A phenylalanine sits in a loop near the end of our target, a YqaJ viral recombinase domain-containing protein. With a nearby helix and the loop following that helix, it forms the site for a 69-residue, two-helix minibinder.

Target: MISDHDRSYYIGASDTQYVVGNWSTYSFERWYLTKVGMDRMSYSNDAMKAGTAYEHRILESLNLDGLEMDRQVIHGRLRVNLDGNTKDTIYEVKTYMFGKRFKPSKAYWEQVQVEMYATGLRKAFIVAYALQEDDYRNFYRKIEADRISFHPIDYDDEFITKMYLPRLELIIRCLDDGRFPREAV

Starting binder: MESEEEKEKRIEELIENFFEYAGRMRRRTVRKVAESGSEESAKKYLKFFLQILKIALRVLLRDLKEVLR

Computed backbone of the complex, before any changes:
């Protein structure tokens, strides 16, 4: 129904929460409409641009040998955009408020799982950077190494094979057949 | 702080986006029906279009609720 060159044709690793979540929610329905041709993304662009620029600077500060940024990998219907990677490792950047304790959320963990699945890489870190109030006012501030933490994410084959892939395949068939998905009962 | 004029503009954009999307999906559905070659397939595409409209309306109403809050 939609072209394979259409941005809405592919499913991203950041979409995993919709694939494995409740298909009857407003959030899922809004997301699914975008996959069927609704292009409304007007409410999130400025904050995302700022976050993307900061992600690049955080990754560069790590001085990793062979670092690539913004690599896109196509795997079937998946289009995965990596924040950073080396030959064998994925680096996914997340920012959080300084003074809080960072713990990878379920949604972040799920995203990284799908990134590892789609790329074939099996080593991954969430690179967490603590933002202070002043950082929100000036995105050119120096990246502070003591605010960076690395959080390893282990590949969970059971999540991929038993939870993610069955639901992903059903969503793909529904997109191709022109129907809305329903959870299996 | 949002003026009445700014709120009216947001409401207009939401409603315009709904009709633009509905129009695009209608044209796509007409194309699929014309290509279908059978009544059964044509009914499937029309049913999907109606489901799209129903859900898109539900999303619009939720978005309007947020604007009117």
């Amino acid at each position: 129904m939609i072209s394979d060159h259409d941005r809405s044709y592919y499913i991203g690793a950041s979409d995993t929460q919709y694939v494995v979540g409740n298909w009857s929610t407003y959030s899922f329905e809004r997301w699914y409409l975008t996959k069927v041709g609704m292009d409304r993304m007007s409410y999130s662009n400025d904050a995302m641009k700022a976050g993307t620029a900061y992600e690049h600077r955080i990754l560069e500060s790590l001085n990793l040998d062979g670092l690539e940024m913004d690599r896109q990998v196509i795997h079937g219907r998946l289009r995965v955009n990596l924040d950073g990677n080396t030959k064998d490792t994925i680096y996914e950047v997340k920012t959080y408020m300084f003074g809080k304790r960072f713990k990878p959320s379920k949604a972040y963990w799920e995203q990284v799982q799908v990134e590892m699945y789609a790329t074939g890489l099996r080593k991954a870190f969430i690179v967490a950077y603590a933002l202070q109030e002043d950082d929100y006012r000036n995105f050119y501030r120096k990246i502070e190494a003591d605010r960076i933490s690395f959080h390893p994410i282990d590949y969970d084959d059971e999540f991929i094979t038993k939870m993610y892939l069955p639901r992903l395949e059903l969503i793909i068939r529904c997109l191709d057949d022109g129907r809305f998905p329903r959870e299996a009962v | 702080m949002e003026s009445e004029e700014e709120k009216e503009k947001r409401i207009e954009e939401l409603i315009e986006n709904f009709f633009e999307y509905a129009g695009r999906m209608r044209r796509r559905t007409v194309r699929k029906v014309a290509e279908s070659g059978s009544e059964e397939s044509a009914k499937k595409y029309l049913k999907f279009f109606l489901q799209i409209l129903k859900i898109a309306l539900r999303v619009l109403l939720r978005d309007l609720k947020e604007v009117l809050r």

All structures and binding effects here come from computation, not experiment. Each mutant is built on the working design, the best so far, and compared with it. Mutated residues belong to the binder, and their partners to the target.

## Mutant 1

Problem: Lys32 touches Met1, while Phe48 rests against Met1, Val36, Gly178, Arg179 and Phe180. Does binding get worse or better with p.Lys32Tyr + p.Phe48Leu?

Solution: Far worse, most likely. No reliable bound arrangement emerges. Losing the broad ring at 48 may be responsible, but the mutations are not separated.

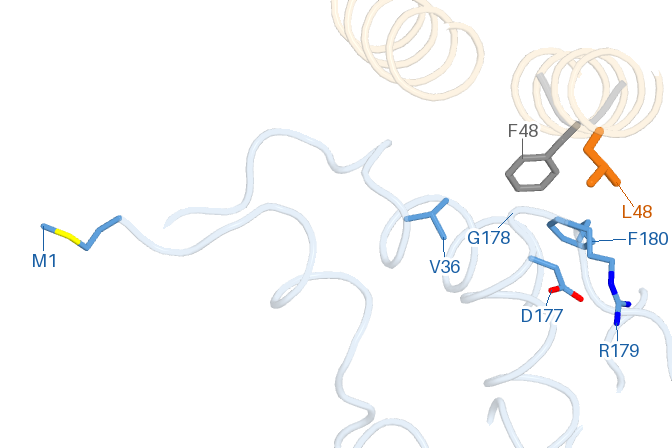
Binder p.Phe48Leu near Val36, Arg179 and Phe180, with the old side chain gray, the new one orange and target residues blue. The close-ups each come from a single predicted structure, whose polar contacts are dashed; the description keeps to bonds found in a majority of the models.

## Mutant 2

Problem: Gln51 lies against Phe180, and Ala56 grazes Leu33. What's the verdict on p.Gln51Glu + p.Ala56Lys?

Solution: Favorable: stronger predicted binding. Glu51 only brushes Phe180 and Arg182, while Lys56 settles against Leu33, perhaps covering what alanine cannot. Both mutations enter the working design.

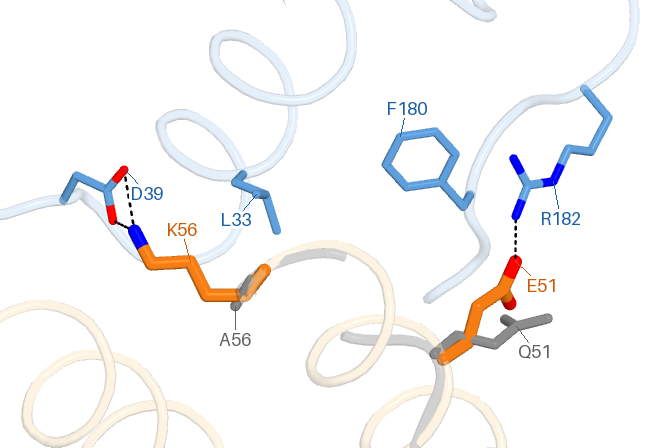
p.Gln51Glu + p.Ala56Lys near Leu33, Asp39, Phe180 and Arg182.

## Mutant 3

Problem: Tyr21 contacts Leu33, Gly37 and Asp39 and hydrogen-bonds to Leu33's backbone. How does p.Tyr21Glu change binding?

Solution: It severely erodes predicted binding, leaving no dependable placement. Glutamate probably cannot replace the ring's flat packing surface.

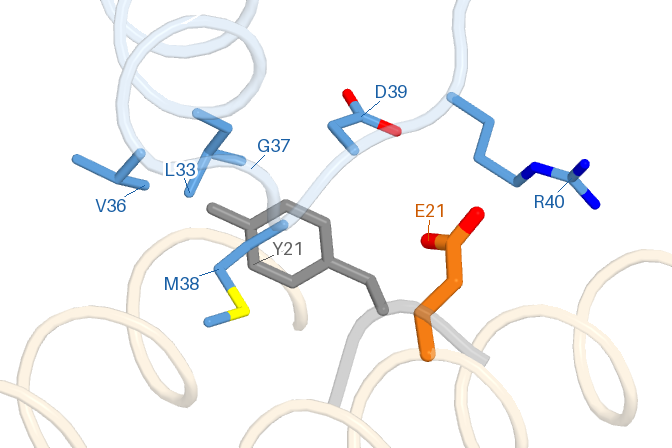
p.Tyr21Glu beside Leu33 and the loop from Gly37 to Arg40.

## Mutant 4

Problem: Glu51 skims Phe180 and Arg182, and Asp63 hydrogen-bonds to Tyr26. Would p.Glu51Asp + p.Asp63Ser be a stronger or weaker candidate?

Solution: Much weaker, the model suggests, and the binder sits differently. Asp51 gains a salt bridge to Arg182 and a hydrogen bond to Phe180's backbone, but Ser63 has no lasting partner. Releasing Tyr26 may outweigh those gains.

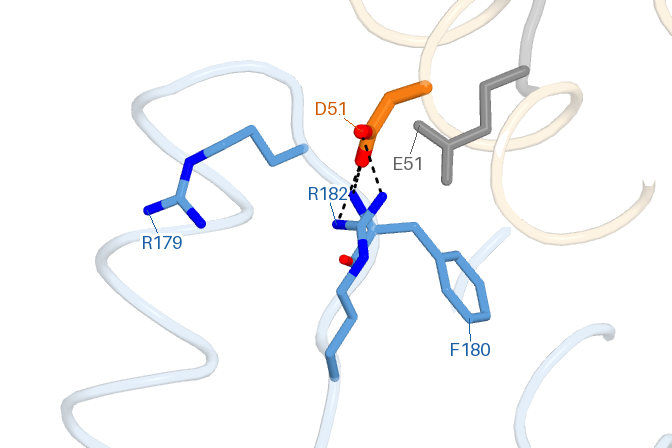
p.Glu51Asp near Arg179, Phe180 and Arg182.

## Mutant 5

Problem: Asn17 has no steady partner, and Met25 leans on Val36. Is binding worse or better with p.Asn17Asp + p.Met25Phe?

Solution: Better, most likely. Asp17 forms a salt bridge with Arg40, despite the like-charged Asp39 nearby, and Phe25 covers Val36 and Met38. Binder Tyr21 trades Leu33 and Gly37 for Met38 and Arg40. Charge pairing or broader packing could explain the gain, and both mutations are kept.

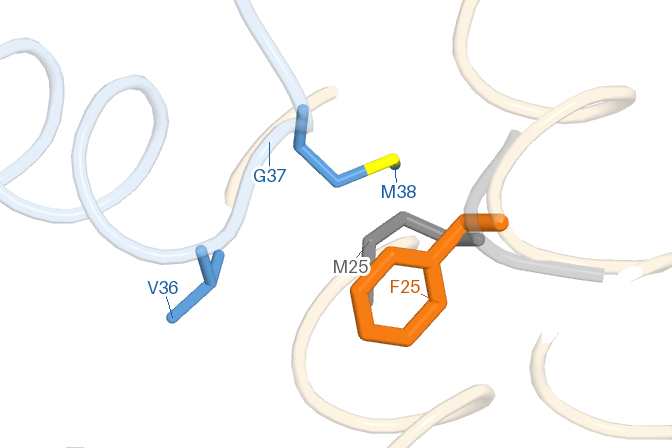
p.Met25Phe beside Val36, Gly37 and Met38.

## Mutant 6

Problem: Leu53 sits against Met38. What's the verdict on p.Leu53Val?

Solution: Indifferent: no real predicted change. The shorter valine hardly reaches Met38, suggesting that this contact contributes little. Leu53 stays.

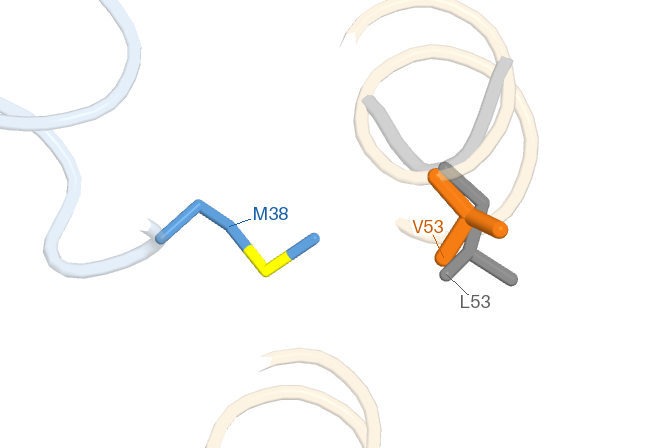
p.Leu53Val next to Met38.

## Mutant 7

Problem: Tyr21 now lies along Met38, Asp39 and Arg40. What does p.Tyr21Thr do to binding?

Solution: It sharply erodes predicted binding. Threonine touches the same three residues, so the contacts alone do not explain the loss. Together with the glutamate result, this suggests that the large ring matters.

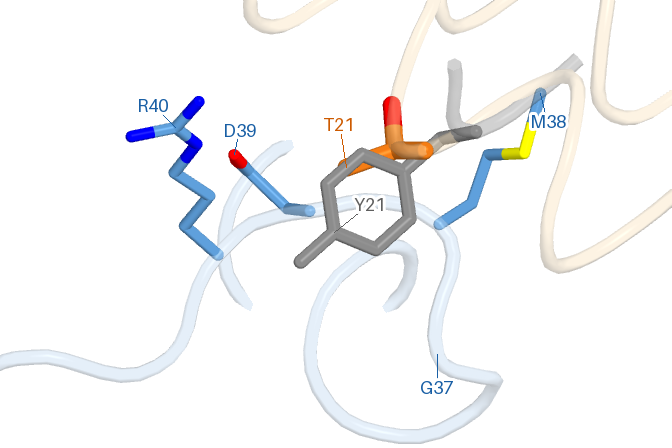
p.Tyr21Thr beside Met38, Asp39 and Arg40.

## Mutant 8

Problem: Lys44 contacts Asp177, and Glu51 now rests on Phe180. Is p.Lys44Arg + p.Glu51Asp a stronger or weaker candidate?

Solution: Weaker, by prediction. Arg44 only grazes Asp177, and the shorter Asp51 has no steady partner. Either loosened contact could be the cause.

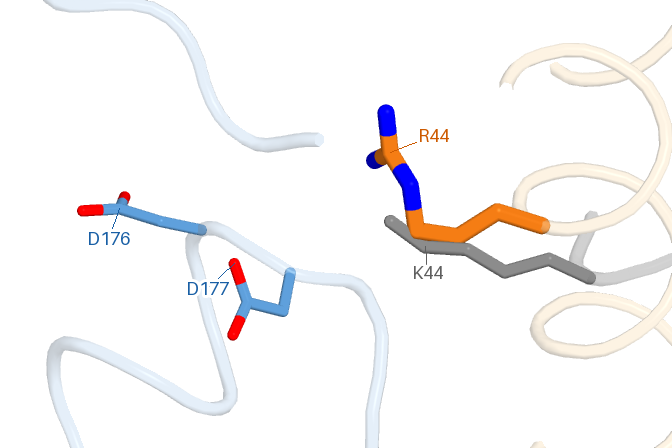
p.Lys44Arg near Asp176 and Asp177.

## Mutant 9

Problem: Arg28 hydrogen-bonds to Val36's backbone, and Arg62 lies against Tyr26. Does p.Arg28Ile + p.Arg62Glu make binding worse or better?

Solution: Worse, most likely. Glu62 still meets Tyr26, but Ile28 merely brushes Ile2. Its side chain cannot donate a hydrogen bond, a plausible cost, though the charge reversal at 62 may also matter.

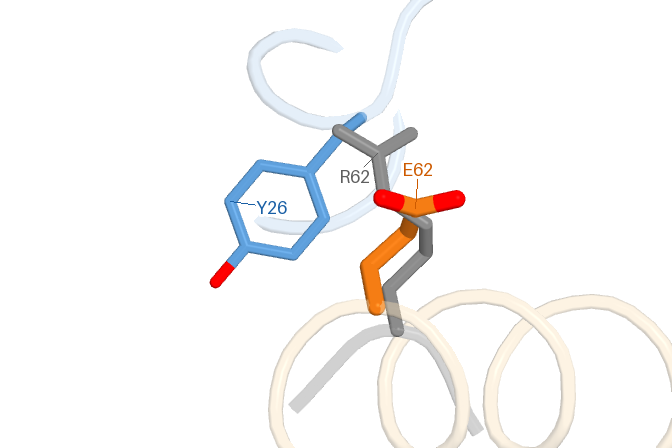
p.Arg62Glu against Tyr26.

## Mutant 10

Problem: Ile55 nestles among Glu29, Leu33 and Phe180. What's the verdict on p.Ile55Val?

Solution: Favorable: stronger predicted binding. Valine keeps all three partners, and binder Ile52 now reaches target Tyr32. One carbon fewer may let the helix seat more snugly. Val55 joins the working design.

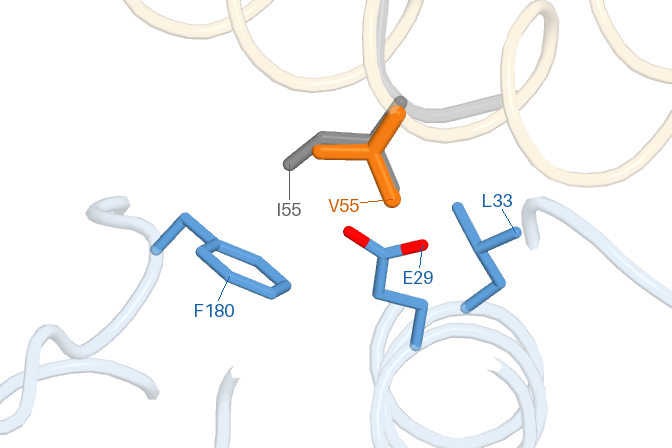
p.Ile55Val among Glu29, Leu33 and Phe180.

## Mutant 11

Problem: Phe48 covers Val36, Gly178 and Arg179, while Leu53 now only skims Met38. How does p.Phe48Gly + p.Leu53Asp affect binding?

Solution: It greatly erodes predicted binding. Gly48 and Asp53 make only glancing contacts, and binder Ile52 slips from Leu33 and Val36 toward Arg179 and Phe180. Glycine removes the ring and tends to destabilize helices, though the new charge may share the blame.

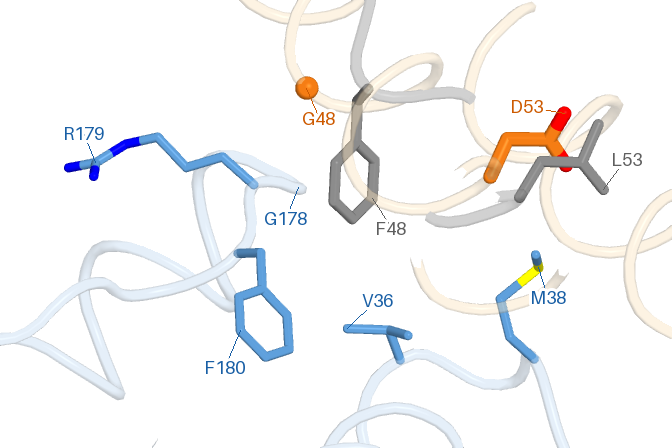
p.Phe48Gly + p.Leu53Asp near Val36, Met38, Gly178 and Arg179.

## Mutant 12

Problem: Asp17 pairs with Arg40. Lys56 lies across Leu33 and Met38, and by now also hydrogen-bonds to Met38's backbone and forms a salt bridge with Asp39. Would p.Asp17Glu + p.Lys56Ala be stronger or weaker?

Solution: Far weaker, the prediction says. Glu17 preserves its salt bridge. Ala56 still touches Leu33 and Met38 but loses both polar links, making it the likelier cause.

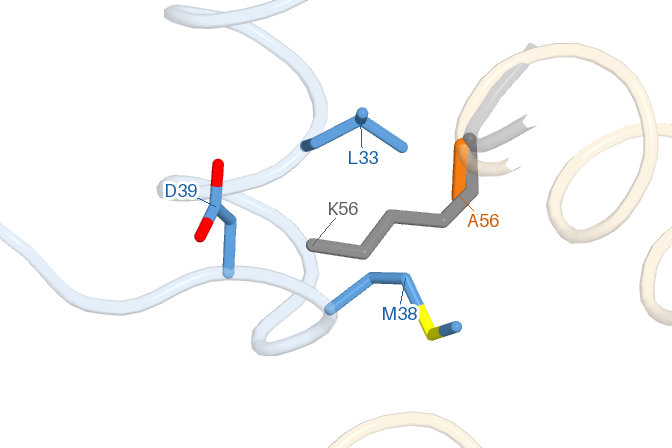
p.Lys56Ala near Leu33, Met38 and Asp39.

## Mutant 13

Problem: Ala22 grazes Met38, and Lys56 engages Leu33, Met38 and Asp39. Is binding worse or better with p.Ala22Ile + p.Lys56Leu?

Solution: Much worse, most likely. Ile22 finds no steady partner, Leu56 keeps only Leu33, and binder Asp17 loses Arg40. Leucine seems unable to stand in for lysine's charged tip, although Ile22 could contribute.

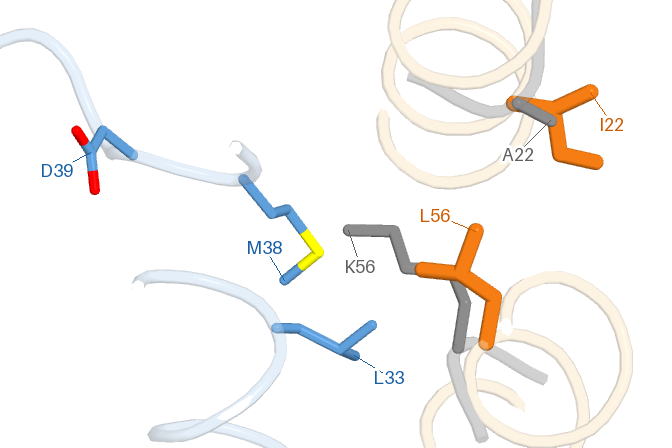
p.Ala22Ile + p.Lys56Leu near Leu33, Met38 and Asp39.

## Mutant 14

Problem: Lys56 offers its amino group to Asp39 and Met38's backbone. What's the verdict on p.Lys56Glu?

Solution: Very unfavorable: much weaker predicted binding. Glu56 still touches Leu33 and Met38 but loses both polar links. It pairs with Arg40, which binder Asp17 gives up. This single mutation supports the inference that position 56 needs a positive hydrogen-bond donor.

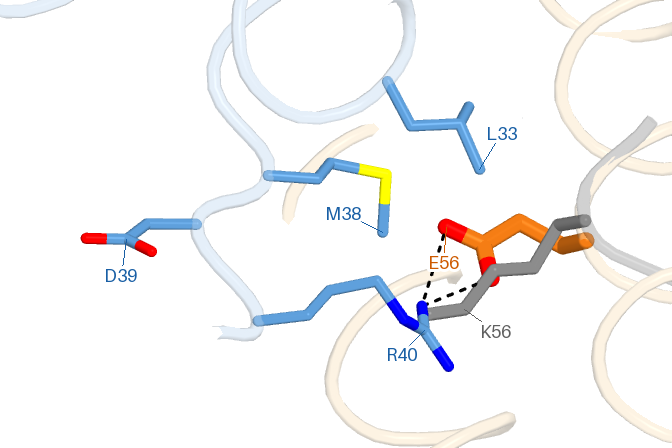
p.Lys56Glu near Leu33, Met38, Asp39 and Arg40.

## Mutant 15

Problem: Ser41 makes no lasting target contact. How does p.Ser41Thr change binding?

Solution: It leaves predicted binding about as is. Thr41 also lacks a partner, which probably explains the indifference. Ser41 stays.

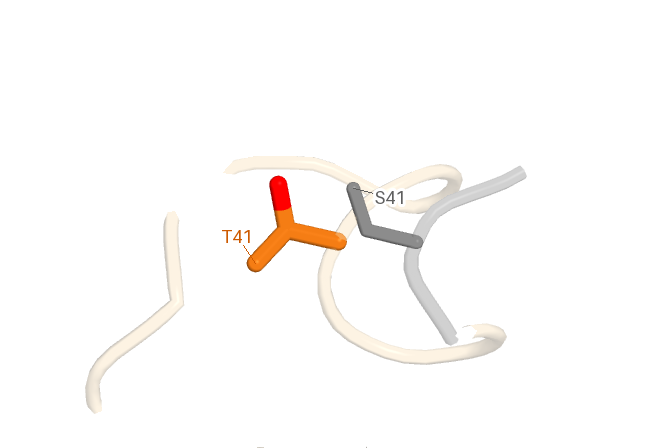
p.Ser41Thr, with no target residue close enough to draw.

## Mutant 16

Problem: Ala22 lightly touches Met38. Would p.Ala22Trp be a stronger or weaker candidate?

Solution: Weaker, the model suggests. Tryptophan also only grazes Met38. Binder Tyr21 gains a hydrogen bond to Arg40, but binder Phe25 loses Val36 and binder Ile52 loses Leu33. The added bulk may disturb neighboring packing.

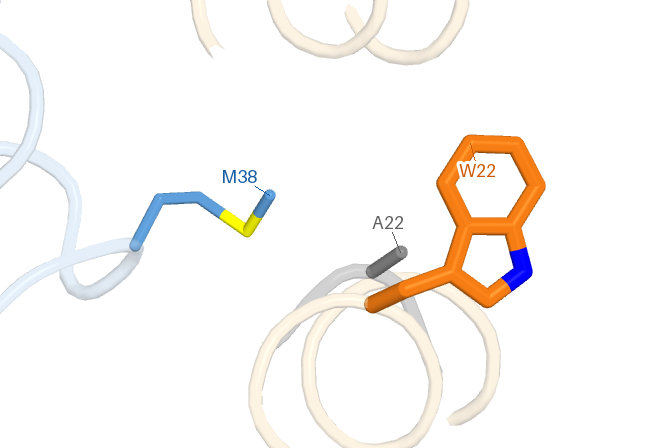
p.Ala22Trp next to Met38.

## Mutant 17

Problem: Ile52 contacts target Tyr32, Leu33, Val36 and Met38, and Val55 meets Glu29, Leu33 and Phe180. Does binding get worse or better with p.Ile52Met + p.Val55Arg?

Solution: Far worse, most likely. Met52 keeps its partners and adds Phe180, while Arg55 forms a salt bridge with Glu29 but leaves Leu33. A long, charged residue may crowd this spot, though Met52 is not tested alone.

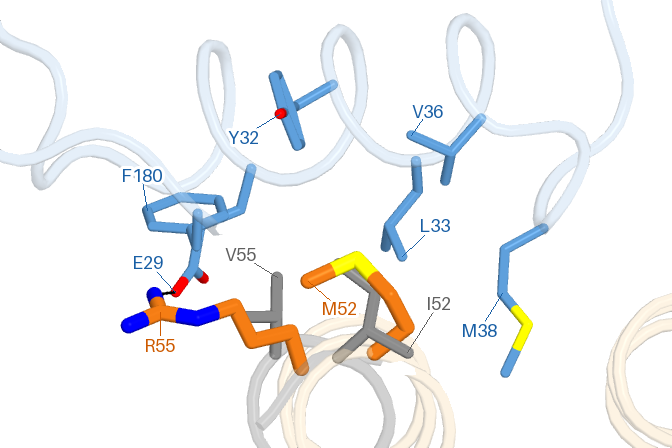
p.Ile52Met + p.Val55Arg among Glu29, Tyr32, Leu33, Val36, Met38 and Phe180.

## What this target wants

The best design is mutant 10, carrying p.Asn17Asp + p.Met25Phe + p.Gln51Glu + p.Ile55Val + p.Ala56Lys. It is predicted to bind far better than the start, with a confidently modelled interface.

Final binder: MESEEEKEKRIEELIEDFFEYAGRFRRRTVRKVAESGSEESAKKYLKFFLEILKVKLRVLLRDLKEVLR

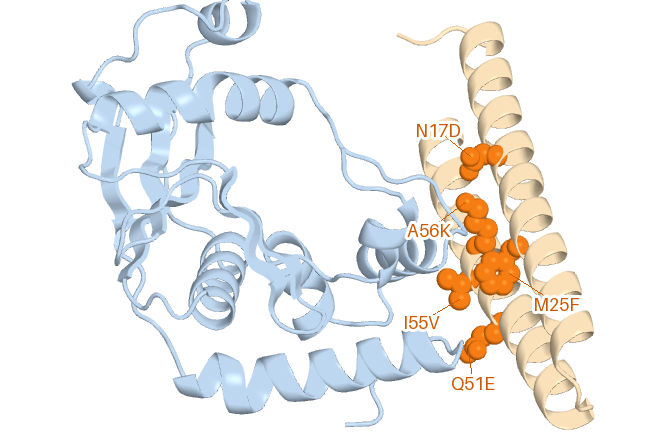
The final complex, with the target pale blue, the binder pale orange and side chains that differ from the start as orange spheres.

The predictions favor a nonpolar center: binder Phe25, Phe48, Ile52 and a compact Val55, together covering target Leu33, Val36, Met38 and Phe180. Along the target's loop from Met38 to Arg40, they favor tyrosine's ring at binder position 21 and lysine's positive tip at 56. Single mutations support the choices at 21, 55 and 56, while the other preferences rest on paired mutations and contacts.

Around that center, the favored design pairs binder Asp17 with Arg40, Arg28 with Val36's backbone, Arg58 with Glu29 and Asp63 with Tyr26, and rests Glu51 on Phe180. Positions 41 and 53 tolerate the conservative swaps tried.

The predictions argue against removing the rings at 21 and 48, neutralizing or reversing the charge at 56, shortening Glu51, and adding bulk at 22 or 55. A new salt bridge is no guarantee of stronger predicted binding, especially when established contacts are lost along the way.